# Fitting a nanobody to a strand and helix of a MarR protein

The surface this nanobody covered joined the two ends of its target, a bacterial MarR family protein. A strand near the N-terminus lay beside a helix near the C-terminus and its short tail, offering a mix of backbone groups, hydrophobic side chains and charges.

Target sequence: MPTEIRIKRIYEEPDSDDGHRVLVDRLWPRGMSKAVAQVDLWLKEFAPSTELRKWFHADSTDYEEFVNRYQRELEAHRSEIEQTVAAMTQPTITLVTAVKNPQRSHVPVLKQFLINLILAD

Starting nanobody: EVQLVESGGGLVKPGGSLRLSCAASGFTSINGTSAWFRQAPGKEREFVSKIFTEELIYYADSVKGRFTISRDNAKNSLYLQMNSLRAEDTAVYYCARAQDDNTSVRFIWGQGTLVTVSS

Predicted complex (target, then binder):
């Protein structure tokens, strides 16, 4: 199980202490080569569905409903996410994203979901 | 560096009570997720209770109604009140914390305190 989770924009310079670098966006970041990004794992299934992304993009004022819907999507994949996290052997996991405004994105929701998994109930 | 130190363990008879404390030292915030786990001899570590906020508290089924988690922001401390103790509650009890800042979450564990429930 990891001892640290980091959140970085993919455009920040990779750090050797980042551990497993996990891309949590559904689309590959524009303008990023695989060699530069140093992404170890691309988990499109952890990102909001295409349908949810399009819905939220059409009405960005309803972030609370986006959070509720995304939480339900994550719960539907809970077993898969648990198995994936359990397979990560390095102490640090770094979630990387191209999202420009992290405070109104899926990333805080995913972070809290992962905290709950690691401090399992 | 943040450290968690548990205290309050000891020997108690079945039906008795103990209050465990977990003091955080170093520069920390009490905000975030805190939890109690336990490990009996020869068994895997198991979840006991966690607190996300003062209104969001969870318990393992085996301890519901007998154990109460709480925290004191002024003392930077986490507590576990254990009532109606049973022999199967015998374990080393660990506190754990998700130390969350803007860019990372670090999981910190204490060294444990032994609780023995025996006649």
């Amino acid at each position: 199980m990891p001892t640290e989770i980091r959140i970085k924009r993919i455009y920040e310079e990779p750090d050797s202490d980042d551990g497993h670098r996990v891309l949590v966006d559904r689309l590959w970041p524009r303008g990023m080569s695989k060699a530069v990004a140093q992404v170890d794992l691309w988990l499109k299934e952890f990102a909001p569905s295409t349908e949810l992304r399009k819905w939220f993009h059409a009405d960005s004022t309803d972030y609370e409903e986006f959070v509720n819907r995304y939480q339900r999507e994550l719960e539907a994949h809970r077993s898969e996410i648990e198995q994936t996290v359990a397979a990560m052997t390095q102490p640090t996991i770094t979630l990387v994203t191209a999202v420009k405004n992290p405070q109104r994105s899926h990333v805080p929701v995913l972070k809290q979901f992962l905290i709950n998994l690691i401090l399992a109930d | 560096e943040v450290q968690l130190v548990e205290s309050g363990g000891g020997l108690v008879k079945p039906g008795g009570s103990l209050r465990l404390s977990c003091a955080a030292s170093g520069f920390t915030s009490i905000n975030g997720t805190s939890a109690w786990f336990r490990q009996a001899p020869g068994k895997e570590r198991e979840f006991v209770s966690k607190i996300f906020t003062e209104e969001l508290i969870y318990y393992a089924d085996s301890v519901k109604g007998r154990f109460t988690i709480s925290r004191d922001n002024a003392k930077n401390s986490l507590y576990l009140q254990m009532n109606s103790l049973r022999a199967e509650d015998t374990a080393v009890y660990y506190c754990a914390r998700a130390q969350d800042d803007n860019t990372s979450v670090r999981f910190i564990w204490g060294q444990g305190t032994l609780v023995t429930v025996s006649s």

All structures and binding outcomes here were predicted by computer, and none was measured. Each variant was built on, and compared with, the best design so far, called the reference. Numbering is sequential along each chain, and residues belong to the binder unless marked as the target's.

## CDR3 along the target strand

S104T changed a serine in CDR3, the third binding loop, that rested against target Arg6. For this variant, binding was expected to be far stronger than the starting design's, and it became the reference. Thr104 lay against target Glu4 instead. Threonine's branched side chain favors an extended backbone, which may have steadied the pairing with the target strand.

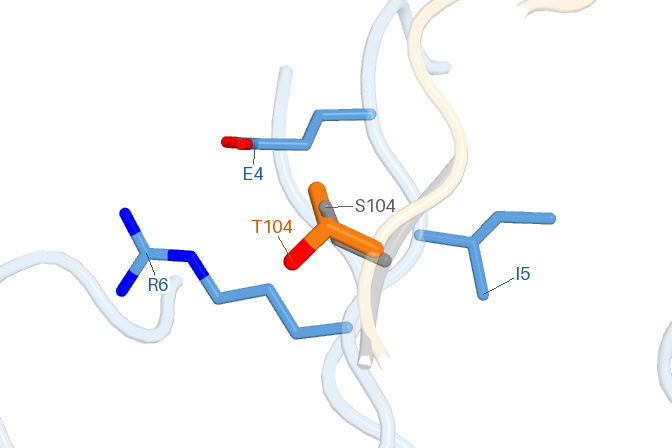
S104T, with the old side chain in gray, the new one in orange, and target Glu4, Ile5 and Arg6 in blue. Each close-up shows one of several predicted models, with close polar atoms joined by dashes; only those that persist from model to model count as bonds in the text.

V105A shortened a valine that shared a backbone hydrogen bond with target Ile5 and touched target Lys111 and Ile115. The modelled variant engaged the target far less strongly than the reference did. No reliable pose emerged, but alanine probably left too much empty space between strand and helix.

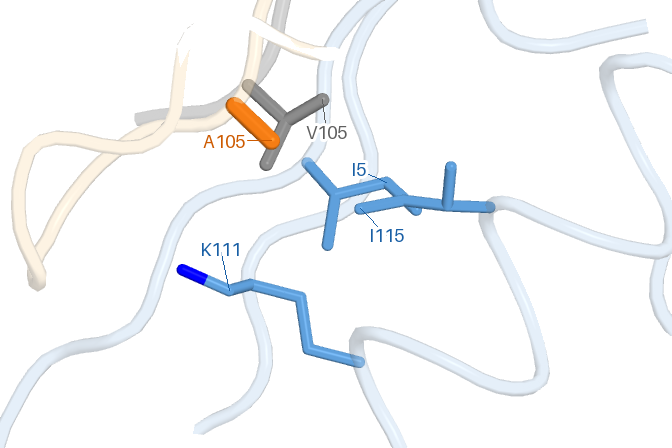
V105A beside target Ile5, Lys111 and Ile115.

D100T replaced the CDR3 aspartate that formed a salt bridge with target Lys111. Relative to the reference, it was predicted to strongly disfavor complex formation. The binder could not be placed with confidence. Neutral threonine cannot form a salt bridge, so the missing charge was a likely cause.

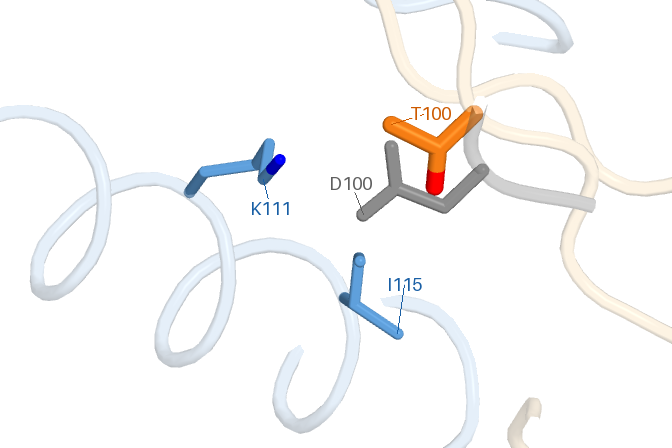
D100T overlaid on the reference pose, near target Lys111 and Ile115.

## CDR2 and the target helix

K50M swapped a CDR2 lysine that hydrogen-bonded to the backbone of target Asn116. With this swap, the complex was computed to be far less stable, and its geometry was uncertain. Methionine has a similar reach but no amino group, suggesting that the polar tip mattered.

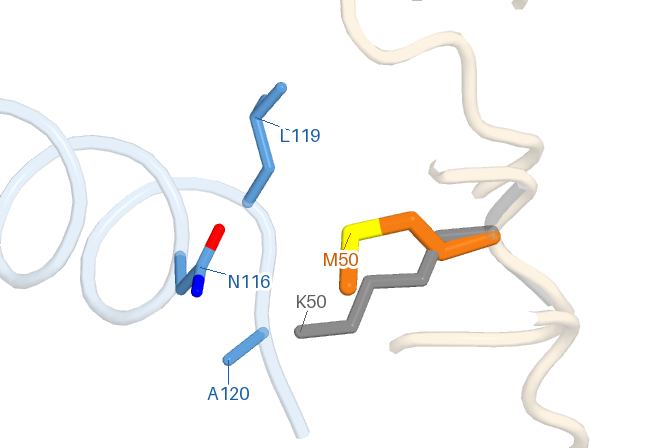
K50M overlaid on the reference pose, near target Asn116, Leu119 and Ala120.

F52E put an acid in place of a CDR2 ring that leaned on target Asn116. The predicted interaction benefited greatly, and this variant became the reference. Glu52 hydrogen-bonded to target Asn116 and touched target Gln112, which also gained a hydrogen bond from the binder's Thr33. These two target amides probably suited a polar partner better than an aromatic one.

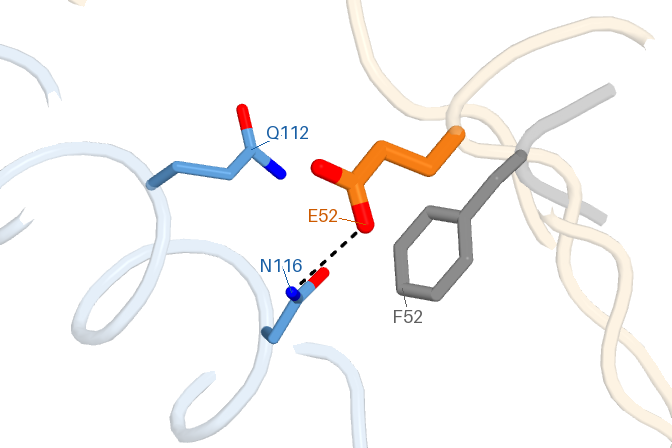
F52E beside target Gln112 and Asn116.

E52Y+V105H+R106S altered that new glutamate, the valine between strand and helix, and a CDR3 arginine salt-bridged to target Glu4. Binding was expected to be far weaker than the reference's. With no dependable pose and three simultaneous swaps, the loss could not be assigned to any one of them.

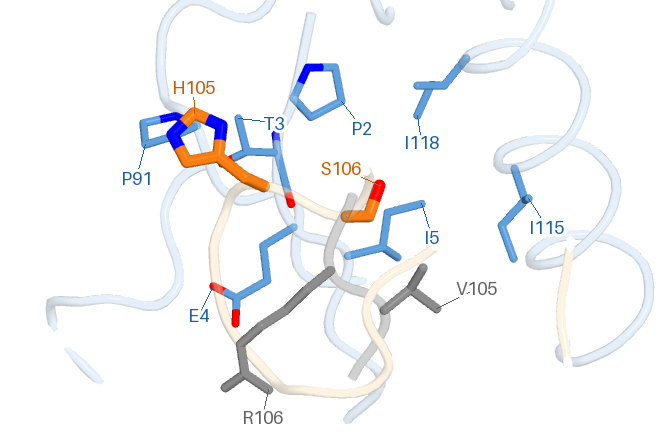
V105H and R106S overlaid on the reference pose, with target residues including Glu4, Ile5 and Ile115.

## The CDR3 loop and its surroundings

N102G removed a CDR3 side chain that only grazed target Ile7, Gln103 and Lys111. In the model, the variant engaged the target about as strongly as the reference did, and it was not kept. Gly102 still brushed target Lys111, and the asparagine had apparently contributed little.

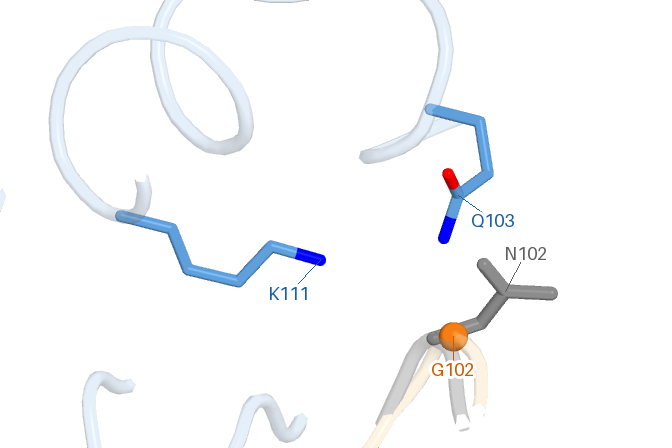
N102G near target Gln103 and Lys111.

V105Y introduced a large ring where valine met target Ile5, Lys111 and Ile115. The prediction was that it would heavily disfavor complex formation, and no trustworthy pose was found. Taken with the alanine result, this suggested a snug site that needed a side chain of about valine's size and shape.

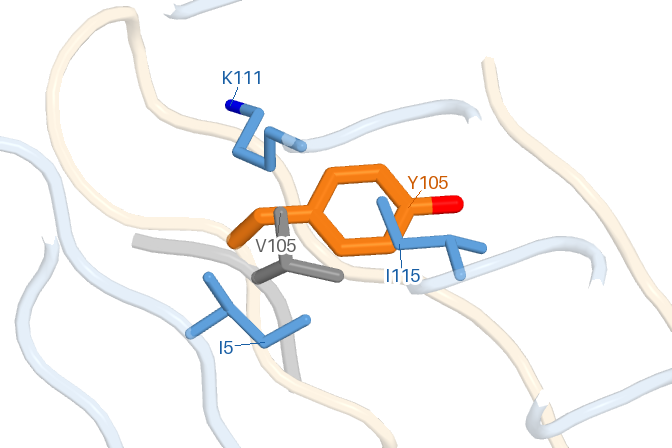
V105Y beside target Ile5, Lys111 and Ile115.

N102Q lengthened the amide that skimmed target Ile7, Gln103 and Lys111. The computed complex was about as stable as before, so the reference stood. Gln102 made the same faint contacts, as might be expected at the edge of an interface.

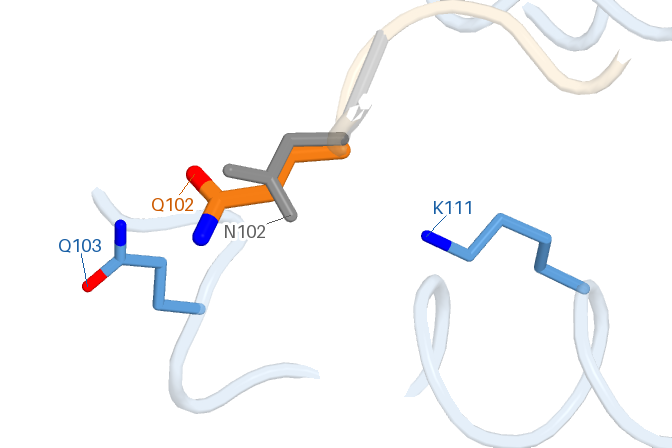
N102Q near target Gln103 and Lys111.

F107D replaced a CDR3 phenylalanine that paired with the backbone of target Thr3 and nestled among target Thr3, Ile5, Ile115, Ile118 and Leu119. The modelled interaction suffered badly, leaving no convincing pose. A small, charged aspartate was probably a poor match for this largely hydrophobic patch.

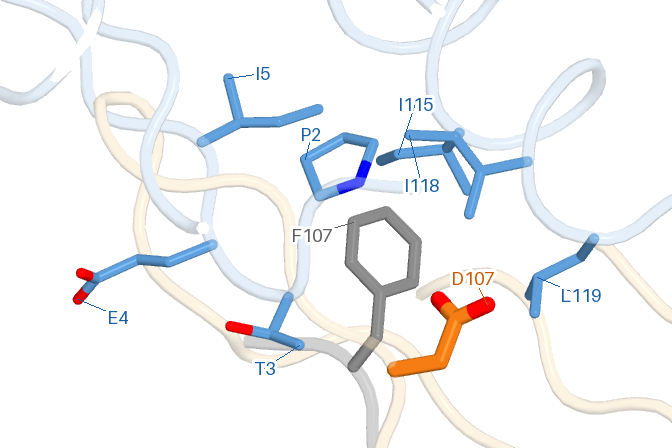
F107D overlaid on the reference pose, with target residues including Thr3, Ile5, Ile115, Ile118 and Leu119.

L56N+Q99D+N102G combined swaps at two positions without lasting target contacts, in CDR2 and CDR3 respectively, with removal of the lightly touching Asn102 side chain. Binding was expected to be stronger than the reference's, and all three were carried forward.

Asn56 and Asp99 made no persistent contact either, but the Gly102 backbone hydrogen-bonded to target Lys111. Thr33 gained a hydrogen bond to target Asn116, and Lys50 one to the backbone of target Leu119, while some packing against target Gln112 and Ile115 disappeared. N102G alone had been neutral, so no single swap could take the credit.

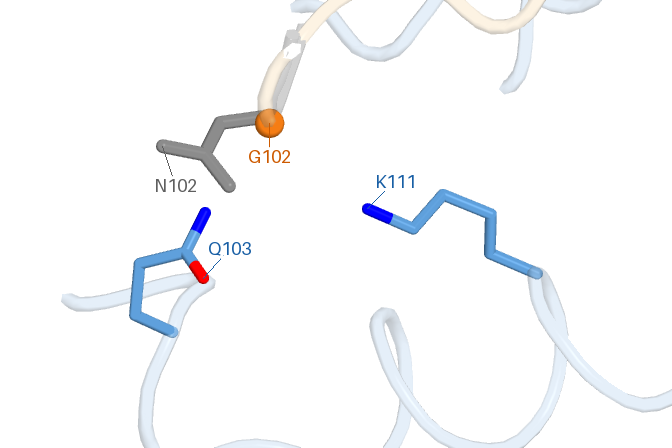
N102G from the triple variant, near target Gln103 and Lys111.

## Around the end of the helix

A35I enlarged a CDR1 alanine that had no consistent contact with the target. The variant was predicted to engage less strongly than the reference did. Ile35 reached target Leu119, but the framework residues Phe37 and Phe47 lost their contacts with target Leu119 and Ala120, respectively. The added bulk may have displaced packing that was already useful.

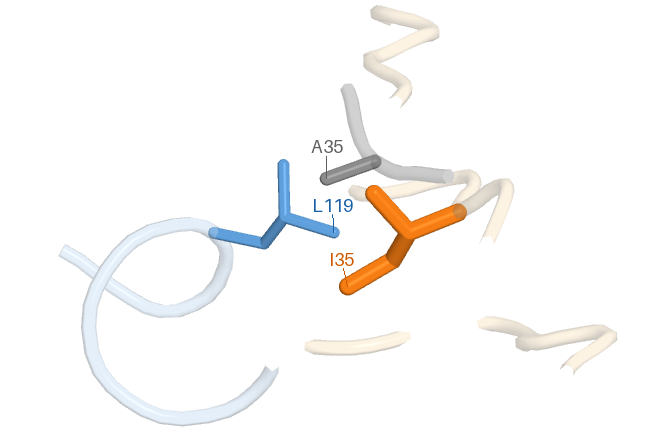
A35I beside target Leu119.

R97I changed an arginine at the base of CDR3 that had only glancing contact with target Leu119. In the model, it seemed to strongly disfavor complex formation. Ile97 had no lasting contact, and Lys50 lost its hold on target Leu119. The arginine's own contacts did not explain so large an effect; perhaps it supported the loop's shape.

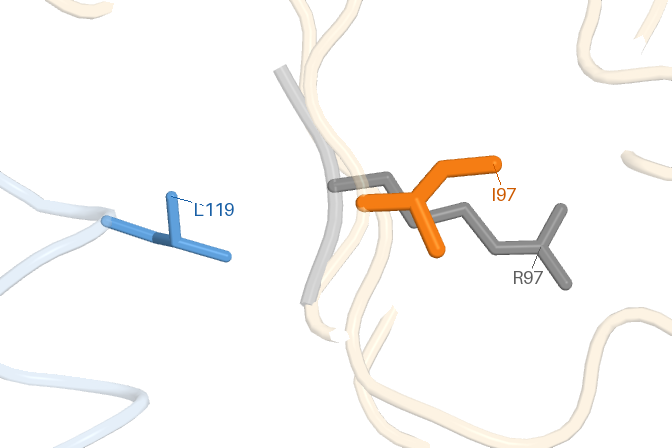
R97I near target Leu119.

## Across strand and helix

G102N+T103S+T104Y changed three consecutive CDR3 residues. The first two bonded through their backbones to target Lys111 and Ile7, respectively, and the third touched target Glu4. With these swaps, the complex was computed to be far less stable.

Ser103 kept its backbone bond, but Asn102 traded its bond for contact with target Gln103, and Tyr104 lay against target Arg6. Losing the helpful Thr104 was a plausible cause, though this variant did not isolate it.

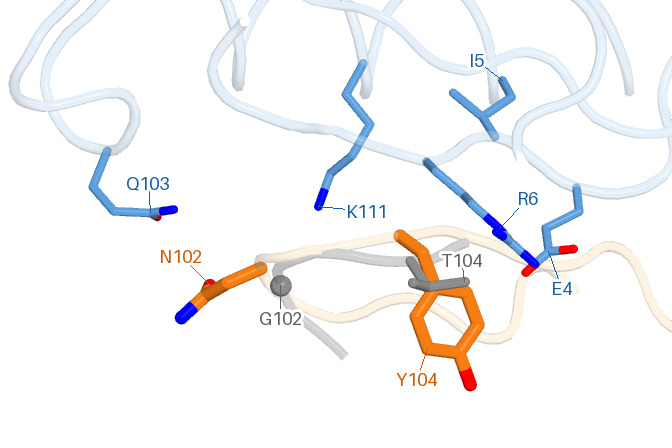
T104Y and G102N with target Glu4, Ile5, Arg6, Gln103 and Lys111.

R106Y exchanged the arginine salt-bridged to target Glu4 for an aromatic residue. The predicted interaction was essentially unaffected, and the reference stayed. Tyr106 rested against target Glu4, while Gly102 lost its bond to target Lys111. Either the salt bridge added little or the ring's packing made up for it.

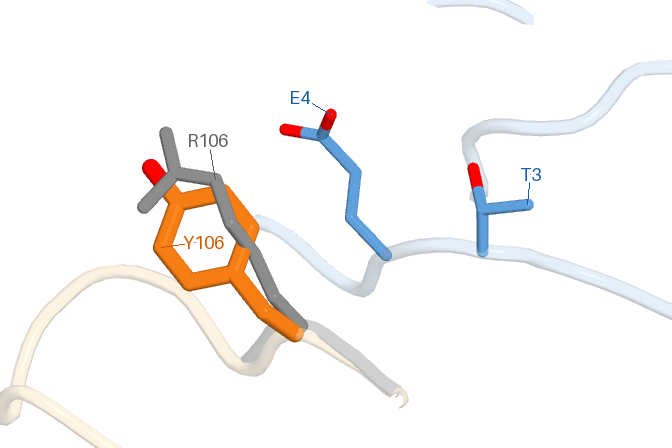
R106Y beside target Thr3 and Glu4.

T33P replaced the CDR1 threonine that hydrogen-bonded to target Gln112 and Asn116 and touched target Leu119. Binding was expected to be far weaker than the reference's. Pro33 met target Ile115 instead, and Lys50 and Gly102 each lost a hydrogen bond. Proline lacks a hydroxyl and constrains the backbone, and either property could have contributed.

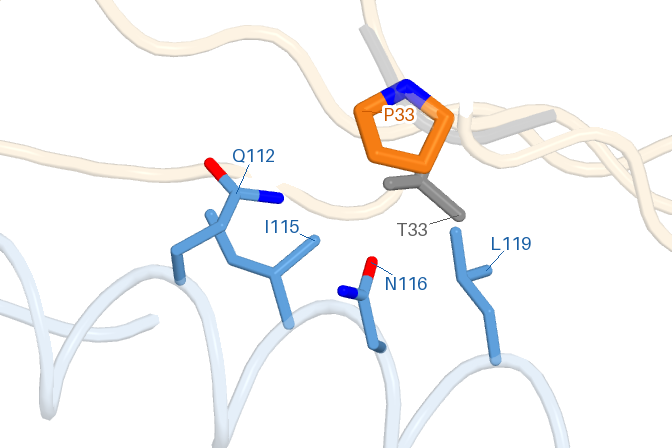
T33P with target Gln112, Ile115, Asn116 and Leu119.

A35M+E52Q+F107W changed an alanine without regular target contact, the glutamate bonded to target Asn116, and the phenylalanine in the hydrophobic patch. The modelled variant engaged the target far less strongly than the reference did. No reliable pose emerged. Crowding by two larger side chains was possible, but could not be separated from the loss of Glu52's charge.

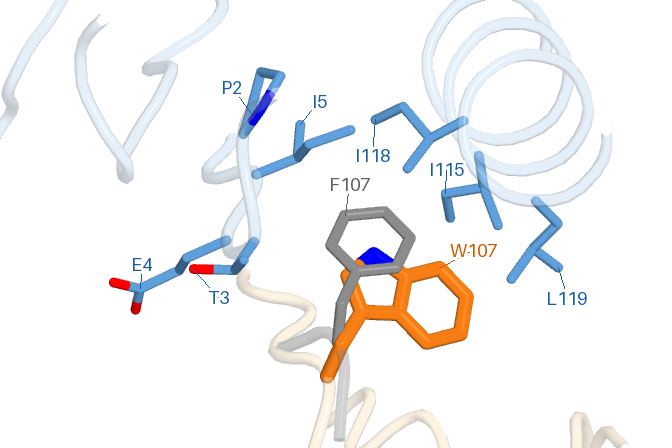
F107W with target residues including Thr3, Ile5, Ile115, Ile118 and Leu119.

G102Q added a side chain to the glycine whose backbone bonded to target Lys111. It was predicted to leave complex formation about the same, and was not adopted. Gln102 only brushed target Ile7, Gln103 and Lys111, suggesting that the glycine's hydrogen bond was dispensable.

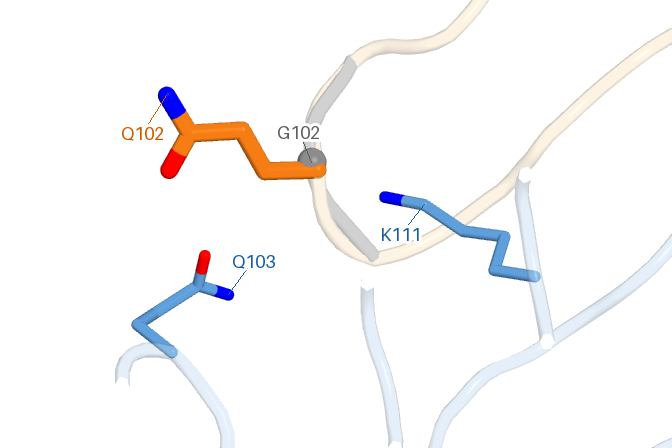
G102Q near target Gln103 and Lys111.

T103F placed a ring on the residue that paired with the backbone of target Ile7. The computed complex was about as stable as before, and the reference was retained. Phe103 kept the same hydrogen bond, probably because a backbone contact can tolerate quite different side chains.

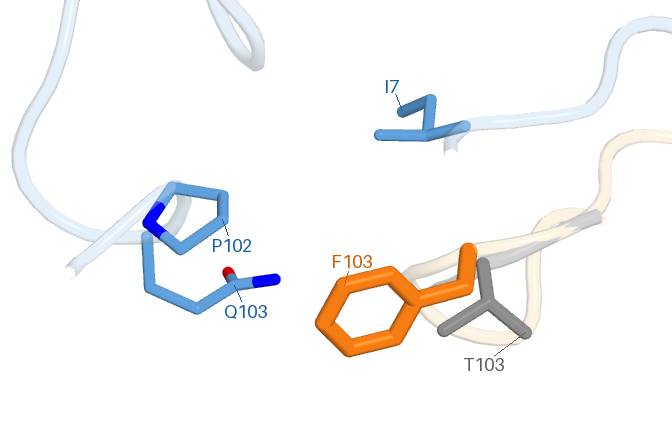
T103F near target Ile7, Pro102 and Gln103.

## The whole interface

The best design carried F52E+L56N+Q99D+N102G+S104T. It was predicted to bind far better than the starting nanobody, with a confidently modelled interface.

Final nanobody: EVQLVESGGGLVKPGGSLRLSCAASGFTSINGTSAWFRQAPGKEREFVSKIETEENIYYADSVKGRFTISRDNAKNSLYLQMNSLRAEDTAVYYCARADDDGTTVRFIWGQGTLVTVSS

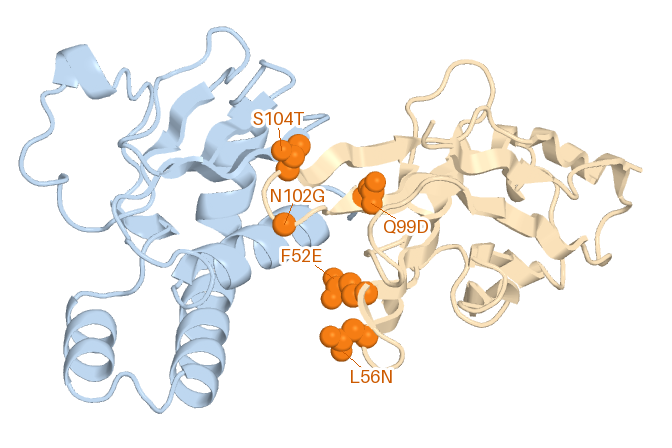
The final complex, with the target in pale blue, the binder in pale orange, and side chains that differ from the start as orange spheres.

Against this target, the predictions favored a CDR3 that paired its backbone at positions 103, 105 and 107 with target Ile7, Ile5 and Thr3. They preferred a branched threonine at 104, a compact hydrophobic valine at 105, and a phenylalanine at 107 to cover the patch between strand and helix.

Along the helix, they favored polar partners: acidic Asp100 for target Lys111, the Thr33 hydroxyl and acidic Glu52 for the target's amides, and Lys50 for its backbone. The framework rings Phe37 and Phe47 covered the target's tail, though neither was varied.

Positions 102, 103 and 106 tolerated the single swaps tried. The changes to avoid, according to the predictions, were shrinking or greatly enlarging Val105, putting an acid at 107, removing the charge at 50 or 100, placing proline at 33, adding bulk at 35, and exchanging Arg97 for a hydrophobic residue, however slight its direct contact looked.